# Antibody Fv substitutions at the surface of a Burkholderia pentapeptide repeat protein

The target is a pentapeptide repeat-containing protein from Burkholderia, possibly a single domain of it.

Target sequence: MEGADLSRLDLRGVRFERGALAEASFVGATLAQTAWIRCRARQTSFASADLEDARFQSCDLHDTNRRRSKLGSWCFDECHQNR

The binder is an antibody Fv with a heavy chain (HC) and a light chain (LC), each numbered sequentially.

Starting design: VH: DVQLQESGPSLVKPSQTLSLTCSVTGDPIKIVVWSWIRKFPGNRLEYMGYVFFTGETNYNPSLKSRISITRDTSKNQYYLDLNSVTTEDTATYYCANYLGEYWGQGTLVTVSA VL: DIVLTQSPATLSVTPGNSVSLSCRASQSVKKLLHWYQQKSHESPRLLIKFASELASGIPSRFSGSGSGTDFTLSINSVETEDFGMYFCQQTDDGVGTFGGGTKLEIK

In silico complex, binder last:
């Protein structure tokens, strides 16, 4: 699995369905109001990303890096994650 | 900078499959979400769908049974296949990125017997 | 389905005057509403993203406002190069939808 570099991109409102995003980098990305549905995002970095009002449904979010991100009102439904 | 160019036939017969290619040059690594949009006679725009750079797709529900959007990242090309076309599919077809920051110049496809 | 209604369908203006174009959504789309210009024989061009943010390279005489269901594109001191079609698009429900357009023409 190769980690994609999507850092600092403006992807607001994008709907990610069934995304294979393990080990991807969204460092500093603008991801407000995105929807993530059945994505596999294990070990993905969201460091410093703007995730305000982002929604995650049925995603694998284990070992994600969320340091200094704007998490706001995260909405998780049936996701797998650790602290 | 990124440049997009549509290519494919300009005339397709009813019931056939419309197949178009979008070729991406310049700096394609910046393009994460690839879209197809069409403009009908009468200036109506329809967002047809998109493919994510990892291959996942999201289609307009009105087209879901007939549309396929795919990509070949080794060629920096993205493809539209629209099955079972009718004269109502006559339109100018555009490829574009996520929010239309970059557009191809468009290609008119006429569906006619 | 989210329906976007643009009004007026046609707007005639003398260059130098200011205009406002309306886009109304059948349900809230928050700020996920974008504006495009399309001139004859050209591809669409992004003007405003996320209701109010000016796209790169777009003159400051263009501005956008609104949230929820009511959105406005304003053009201050219309120039001859501004005539053409204007479309709104929402992206709140996946691939999104476009409005029917407003034609801006010379009076």
């Amino acid at each position: 699995m190769e980690g994609a570099d999507l850092s600092r991109l403006d992807l607001r409102g994008v709907r990610f369905e069934r995304g294979a995003l393990a080990e991807a980098s969204f460092v500093g990305a603008t991801l407000a109001q995105t929807a993530w549905i059945r994505c596999r995002a294990r070990q993905t970095s969201f460091a410093s990303a703007d995730l305000e009002d982002a929604r995650f449904q049925s995603c694998d979010l284990h070992d994600t890096n969320r340091r200094r991100s704007k998490l706001g009102s995260w909405c998780f439904d049936e996701c797998h994650q650790n602290r | 900078d990124v440049q997009l160019q549509e290519s494919g036939p300009s005339l397709v017969k009813p019931s056939q499959t419309l197949s178009l290619t979008c070729s991406v040059t310049g700096d394609p690594i910046k393009i994460v979400v690839w879209s197809w949009i069409r403009k009908f006679p009468g200036n109506r725009l329809e967002y047809m769908g998109y493919v994510f750079f990892t291959g996942e797709t999201n289609y307009n529900p009105s087209l879901k049974s007939r549309i396929s959007i795919t990509r070949d990242t080794s060629k920096n090309q993205y493809y539209l296949d629209l099955n079972s076309v009718t004269t109502e599919d006559t339109a100018t077809y555009y490829c574009a990125n996520y929010l239309g920051e970059y557009w191809g110049q468009g290609t008119l496809v006429t569906v006619s017997a | 389905d989210i329906v976007l209604t643009q009004s007026p369908a046609t707007l005639s203006v003398t260059p130098g005057n200011s205009v406002s174009l309306s886009c109304r959504a059948s349900q809230s789309v928050k700020k996920l509403l974008h504006w495009y210009q399309q001139k004859s024989h050209e591809s669409p061009r992004l003007l405003i993203k996320f209701a109010s943010e000016l796209a790169s390279g777009i003159p400051s005489r263009f501005s956008g406002s609104g949230s929820g269901t009511d959105f406005t594109l304003s053009i201050n001191s219309v120039e001859t190069e501004d005539f053409g079609m204007y479309f709104c698009q929402q992206t709140d429900d996946g691939v999104g939808t476009f409005g029917g357009g407003t034609k801006l023409e010379i009076k």

The site lies mainly near the target's N-terminus, where nonpolar L6, L11, V14, F16 and L21 sit among charged D10, R12 and R15, with Q33 nearby. All structures and binding outcomes here are computed, not measured. Each step is compared with the parent sequence, the best design up to that point.

## The loops around target V14

Step 1 combines LC F50W, T91S and G94P, and computed binding goes down. In the parent sequence, LC F50 rests against target R12, while LC T91 and G94 only graze target G13 and R15. The variant cannot be placed reliably. A bulkier ring or a stiffer CDR-L3 could be responsible, and none of the substitutions is kept.

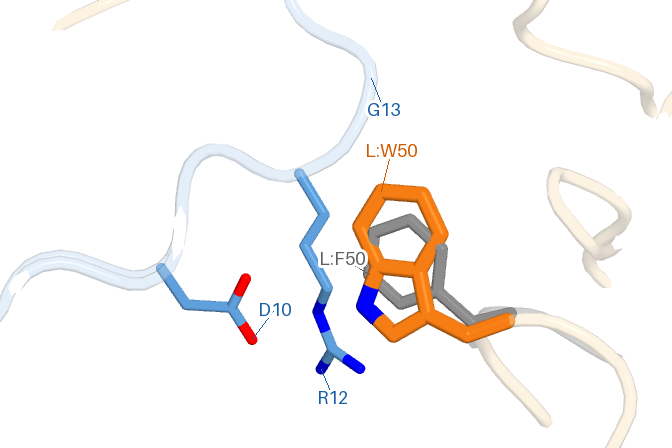
LC F50W near target D10, R12 and G13; in the close-ups, old side chains are gray, new ones orange and target residues blue. Each close-up shows one of several predicted models, with close polar atoms joined by dashes; the text follows the consensus of the predictions, so the two can differ.

In step 2, HC K30G, V33I and E56I are together predicted to be advantageous. HC I33, one carbon larger than valine, now presses against target V14, and HC position 56 trades contact with target R18 for G19. HC G30, like the lysine, hardly reaches target L9, but HC V32 now meets it. Better nonpolar fit plausibly outweighs losing the LC K49 salt bridge to target D10 and the HC F52 contact with target L21. All three substitutions enter the parent sequence.

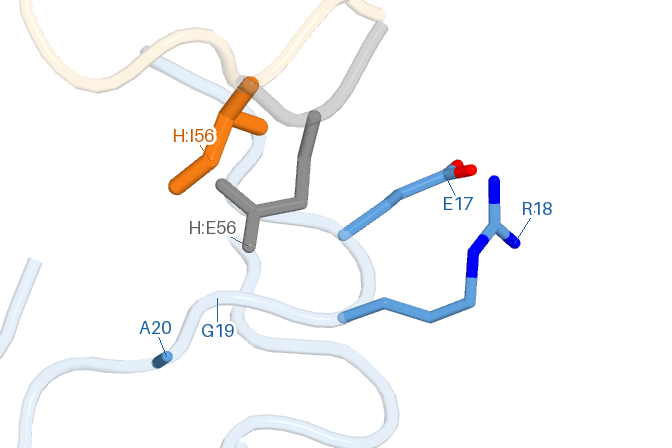
HC E56I with target E17, R18, G19 and A20.

Step 3 makes HC F52L and LC K30G, and computed binding goes up. The leucine keeps contact with target F16 but releases V14, and the glycine gives up most of the lysine's contact with target Q33. The backbones of LC V29 and K31 now hydrogen-bond to that glutamine, and HC Y98 gains a bond to the target G13 backbone. Smaller side chains may let the loops settle closer. Both are carried forward.

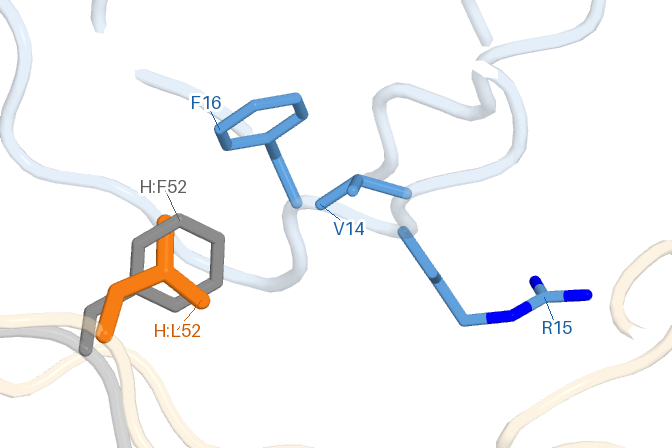
HC F52L with target V14, R15 and F16.

For HC Y98D with LC D92R in step 4, the predicted effect is strongly negative. HC Y98 had covered target V14 and hydrogen-bonded to the R12 and G13 backbone, while LC D92 had bonded to target Q33. No dependable complex emerges. Aspartate lacks tyrosine's reach and ring, and arginine reverses the charge at LC 92, so either could contribute.

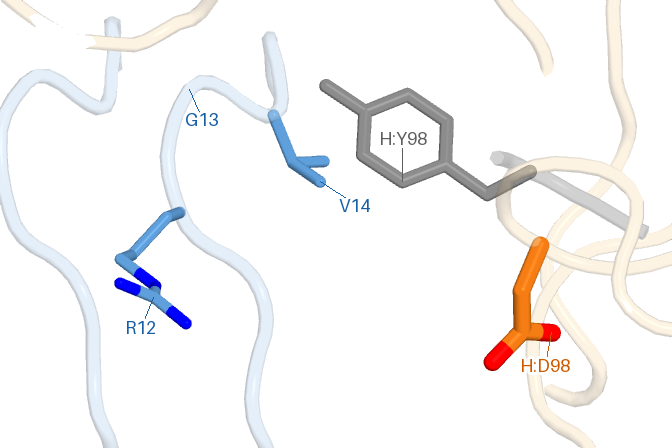
HC Y98D with target R12, G13 and V14.

Step 5 introduces HC F53L with LC T91H and V95T, and the predicted effect is positive. HC position 53 leaves target L6 and only brushes M1. LC H91 remains marginal at target G13, and LC position 95 makes no lasting contact before or after. These local changes do not explain the gain. Elsewhere, HC Y50 and L52 close onto target V14 and HC Y98 bonds to its backbone, suggesting better seating. The three substitutions join the parent sequence.

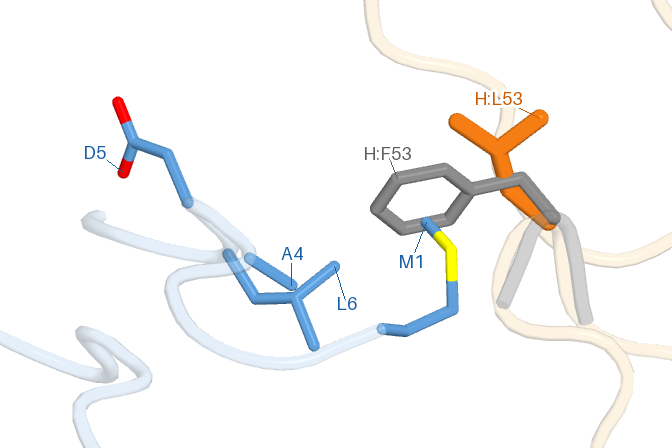
HC F53L with target M1, A4, D5 and L6.

## The contacts along target R12 to F16

HC Y50E and LC L32R, in step 6, are predicted to be severely damaging. HC Y50 had touched target V14 and hydrogen-bonded to the R15 backbone, and LC L32 had lain across target R12, G13 and Q33. The variant has no trustworthy binding position. Both substitutions put charge into close-fitting contacts, and the new arginine may also repel target R12.

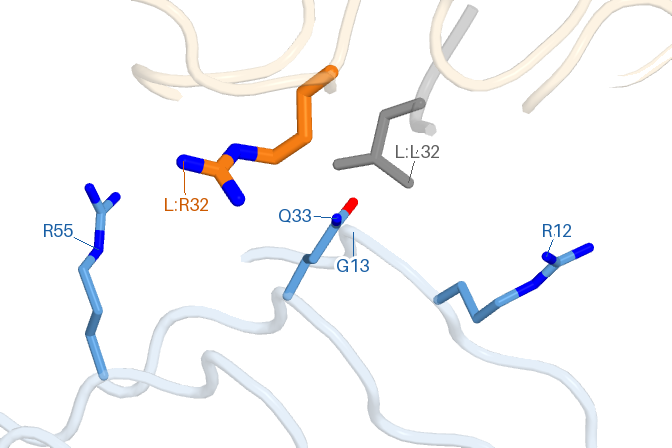
LC L32R with target R12, G13, Q33 and R55.

With HC I33V, L52D and T57R in step 7, computed binding goes down sharply. HC I33 and L52 had flanked target V14, the leucine also meeting F16, whereas HC T57 had no stable contact. The complex is no longer reliably modelled. Valine was accommodated in the starting design, so suspicion falls more on aspartate, which is costly to bury against hydrocarbon.

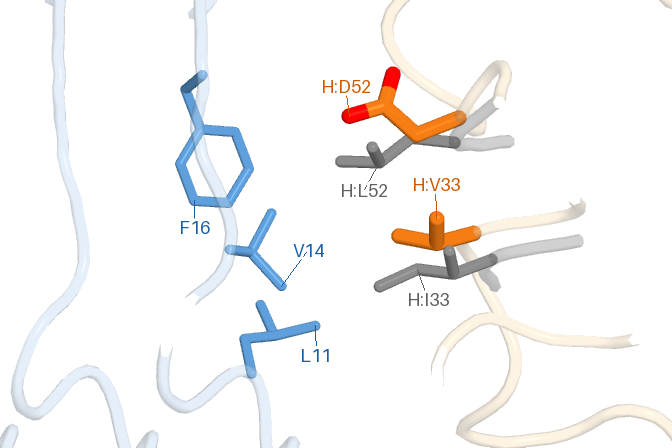
HC L52D and I33V with target L11, V14 and F16.

Step 8 brings together HC I33K, LC L32F and LC D92V, with a strongly negative predicted effect. The Fv finds no convincing placement. Lysine brings charge to the contact with target V14, phenylalanine enlarges the residue beside target G13, and valine cannot make aspartate's side-chain hydrogen bond to target Q33. Their contributions cannot be separated.

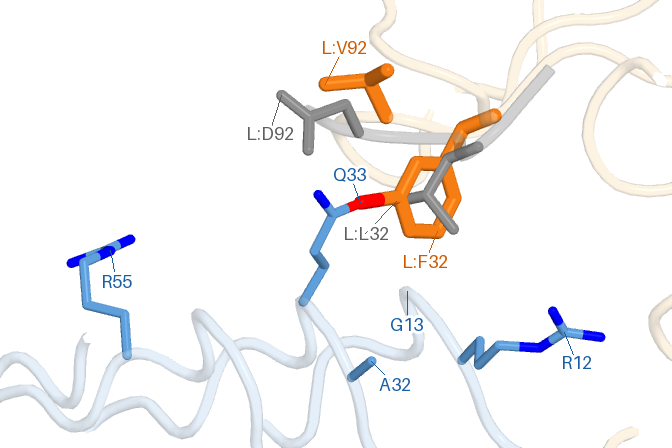
LC L32F and D92V with target R12, G13, A32, Q33 and R55.

In step 9, HC Y98W with LC L32F and S52N makes computed binding go down steeply. HC W98 lies against target G13 and V14 but loses the tyrosine's hydrogen bonds to the target backbone. LC F32 keeps the leucine's partners, though the LC K31 backbone bond to target Q33 disappears. LC position 52 stays out of steady contact. Aromatic bulk seems a poor replacement for well-placed hydrogen bonds.

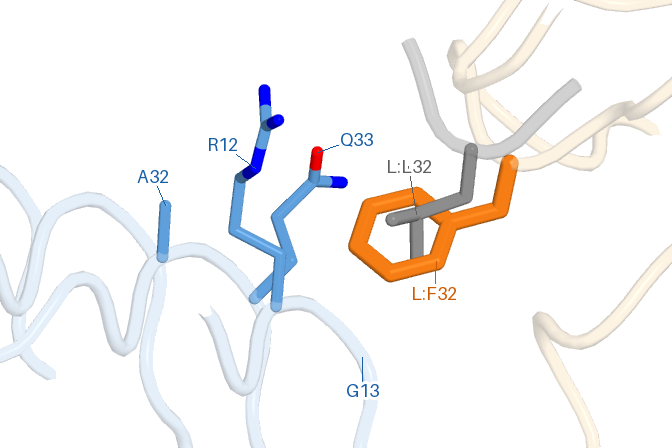
LC L32F with target R12, G13, A32 and Q33.

Step 10 tests HC Y50W with LC L32M and F50M, which are predicted to be highly damaging. No reliable arrangement results. Tryptophan lacks the hydroxyl available for bonding to the target R15 backbone, and flexible methionines replace the branched side chain and ring that met target R12. Hydrophobicity alone appears insufficient here.

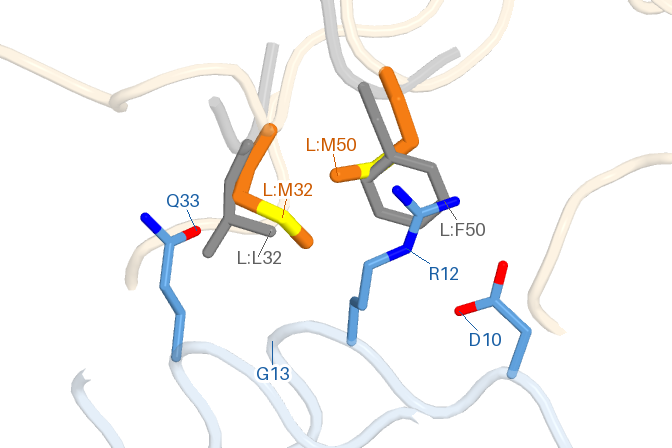
LC L32M and F50M with target D10, R12, G13 and Q33.

Step 11 combines HC I56H, HC Y98L and LC F50K, and computed binding goes far down. In the parent sequence, HC I56 fits against target F16, G19 and L21, a patch that may disfavor polar histidine. Leucine cannot reproduce the side-chain hydrogen bonds of HC Y98, and lysine puts positive charge beside target R12. The variant's placement is uncertain.

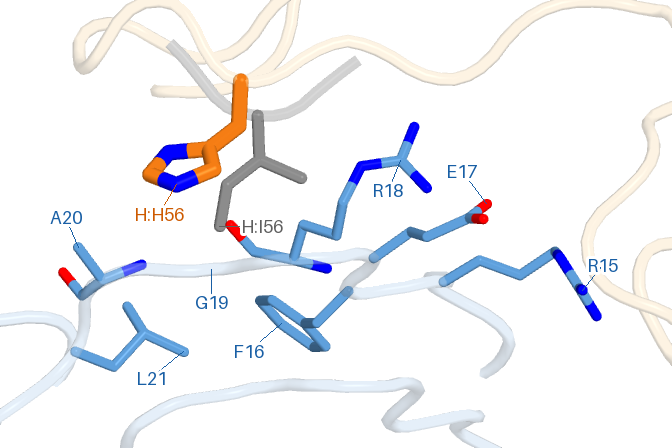
HC I56H, laid onto the parent sequence's pose, with target R15, F16, E17, R18, G19, A20 and L21.

The predicted effect of HC L52D with LC L32N, in step 12, is strongly negative. Again the complex cannot be modelled with confidence. Polar groups replace leucines facing target V14 and F16 on one side and R12, G13 and Q33 on the other, probably removing nonpolar contact at both.

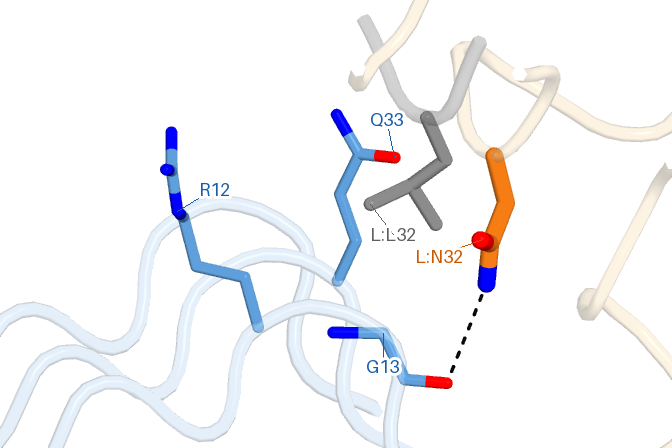
LC L32N with target R12, G13 and Q33.

## The CDR1 and CDR2 edges

In step 13, HC G30S and LC G30R are predicted to be damaging. The serine loses glycine's faint contact with target L9. The arginine reaches and hydrogen-bonds to target Q33, but approaches the like-charged target R55. Meanwhile, LC D92 loses its bond to target Q33, LC L32 leaves target R12, and HC Y50 leaves target V14. The new contact apparently costs more than it supplies.

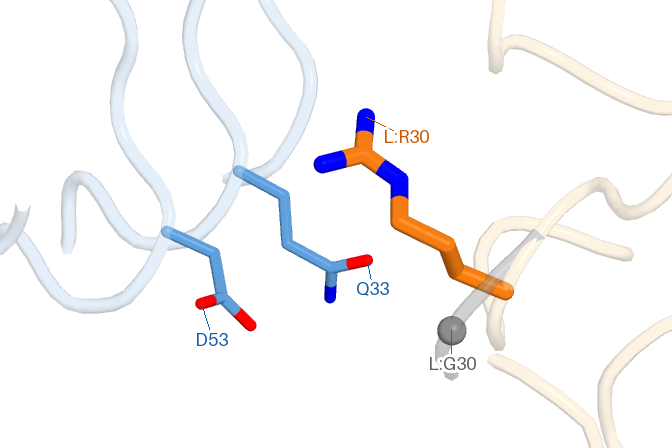
LC G30R with target Q33 and D53.

Step 14 makes HC V32A, HC Y50D and LC K31Y, and computed binding goes down heavily. No credible complex is obtained. Alanine offers less surface to target L6 and L9 than valine, and aspartate removes the ring beside target V14. LC K31 had bonded to target Q33 through its backbone, so the role of that substitution is unclear.

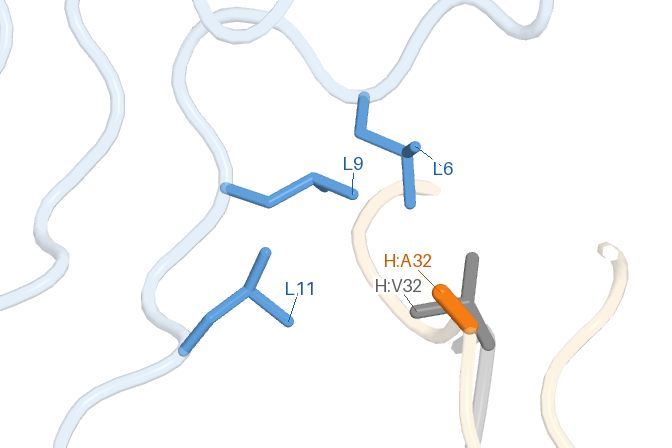
HC V32A with target L6, L9 and L11.

HC I56F and LC L32F, in step 15, have a strongly negative predicted effect. Rigid rings replace the branched side chains that met target F16, G19 and L21 and target R12, G13 and Q33, respectively. The binding position is unresolved, and crowding at either place is a plausible cause.

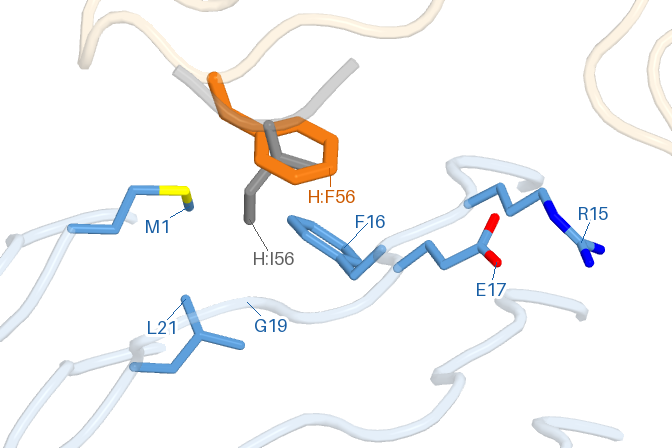
HC I56F with target M1, R15, F16, E17, G19 and L21.

## The rim at target R15

Step 16 joins HC N58D to LC H91K and D92L, and computed binding goes down. HC D58 keeps asparagine's contact with target R15 and adds a salt bridge. LC K91 still only skims target G13, while LC L92 forfeits the hydrogen bond to target Q33. HC L52 leaves target V14, and HC Y98 loses its bonds to the target R12 and V14 backbone. These losses probably outweigh the ion pair.

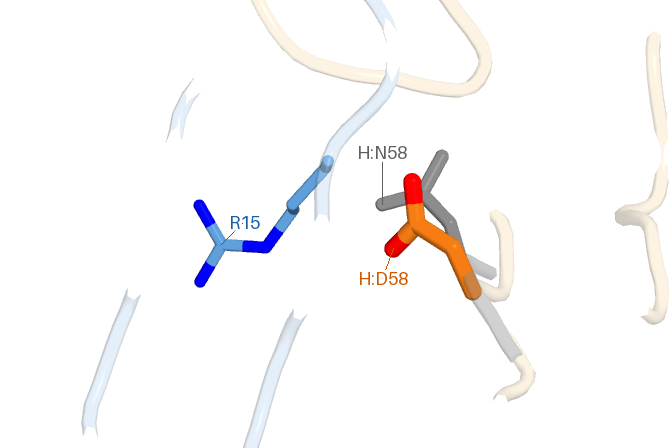
HC N58D with target R15.

In step 17, HC N58D with LC K31M is predicted to be very damaging. The aspartate again pairs with target R15, but here also lies near negatively charged E17. LC M31 retains the backbone bond to target Q33. HC L52 and Y98 again lose, respectively, their contact and hydrogen bond with target V14. The recurrence suggests that the salt bridge shifts the central fit, although HC N58D is never tested alone.

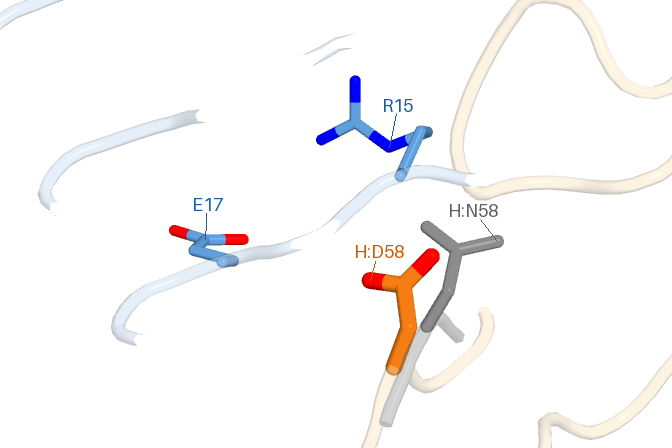
HC N58D with target R15 and E17.

## The assembled interface

The best design is the one from step 5, carrying HC K30G, V33I, F52L, F53L and E56I with LC K30G, T91H and V95T. Its predicted binding is far better than that of the starting design, and its modelled interface is moderately confident.

Final design: VH: DVQLQESGPSLVKPSQTLSLTCSVTGDPIGIVIWSWIRKFPGNRLEYMGYVLLTGITNYNPSLKSRISITRDTSKNQYYLDLNSVTTEDTATYYCANYLGEYWGQGTLVTVSA VL: DIVLTQSPATLSVTPGNSVSLSCRASQSVGKLLHWYQQKSHESPRLLIKFASELASGIPSRFSGSGSGTDFTLSINSVETEDFGMYFCQQHDDGTGTFGGGTKLEIK

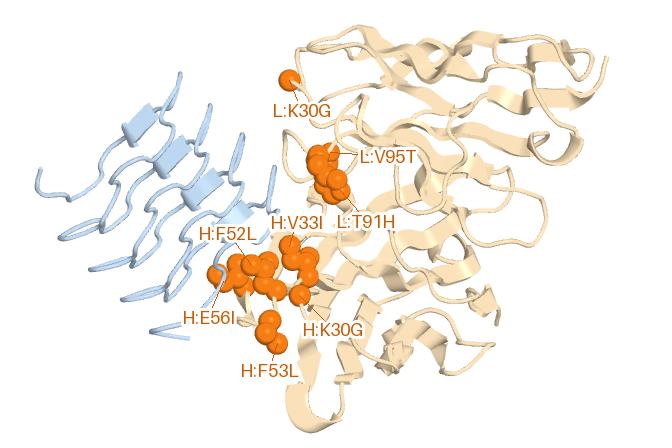
The whole final complex, with the target pale blue, the binder pale orange and side chains differing from the start as orange spheres.

Because every step changes several residues, single-position preferences remain inferences. The predictions favor branched aliphatic side chains on the target's nonpolar surface: HC V32 against L6 and L9, HC I33 and L52 around V14, and HC I56 against F16, G19 and L21. They favor tyrosines at HC 50 and 98, which both cover target V14 and hydrogen-bond to the backbone from R12 to R15.

Around target R12, the favored arrangement is leucine at LC 32, phenylalanine at LC 50 and a salt bridge from LC E53. Target Q33 is held by LC D92 and the CDR-L1 backbone, with glycine at LC 30, while neutral HC N58 sits against target R15. The predictions argue against charges in the nonpolar contacts, larger rings at the close-fitting positions, and new rim interactions that come at the expense of the fit around target V14.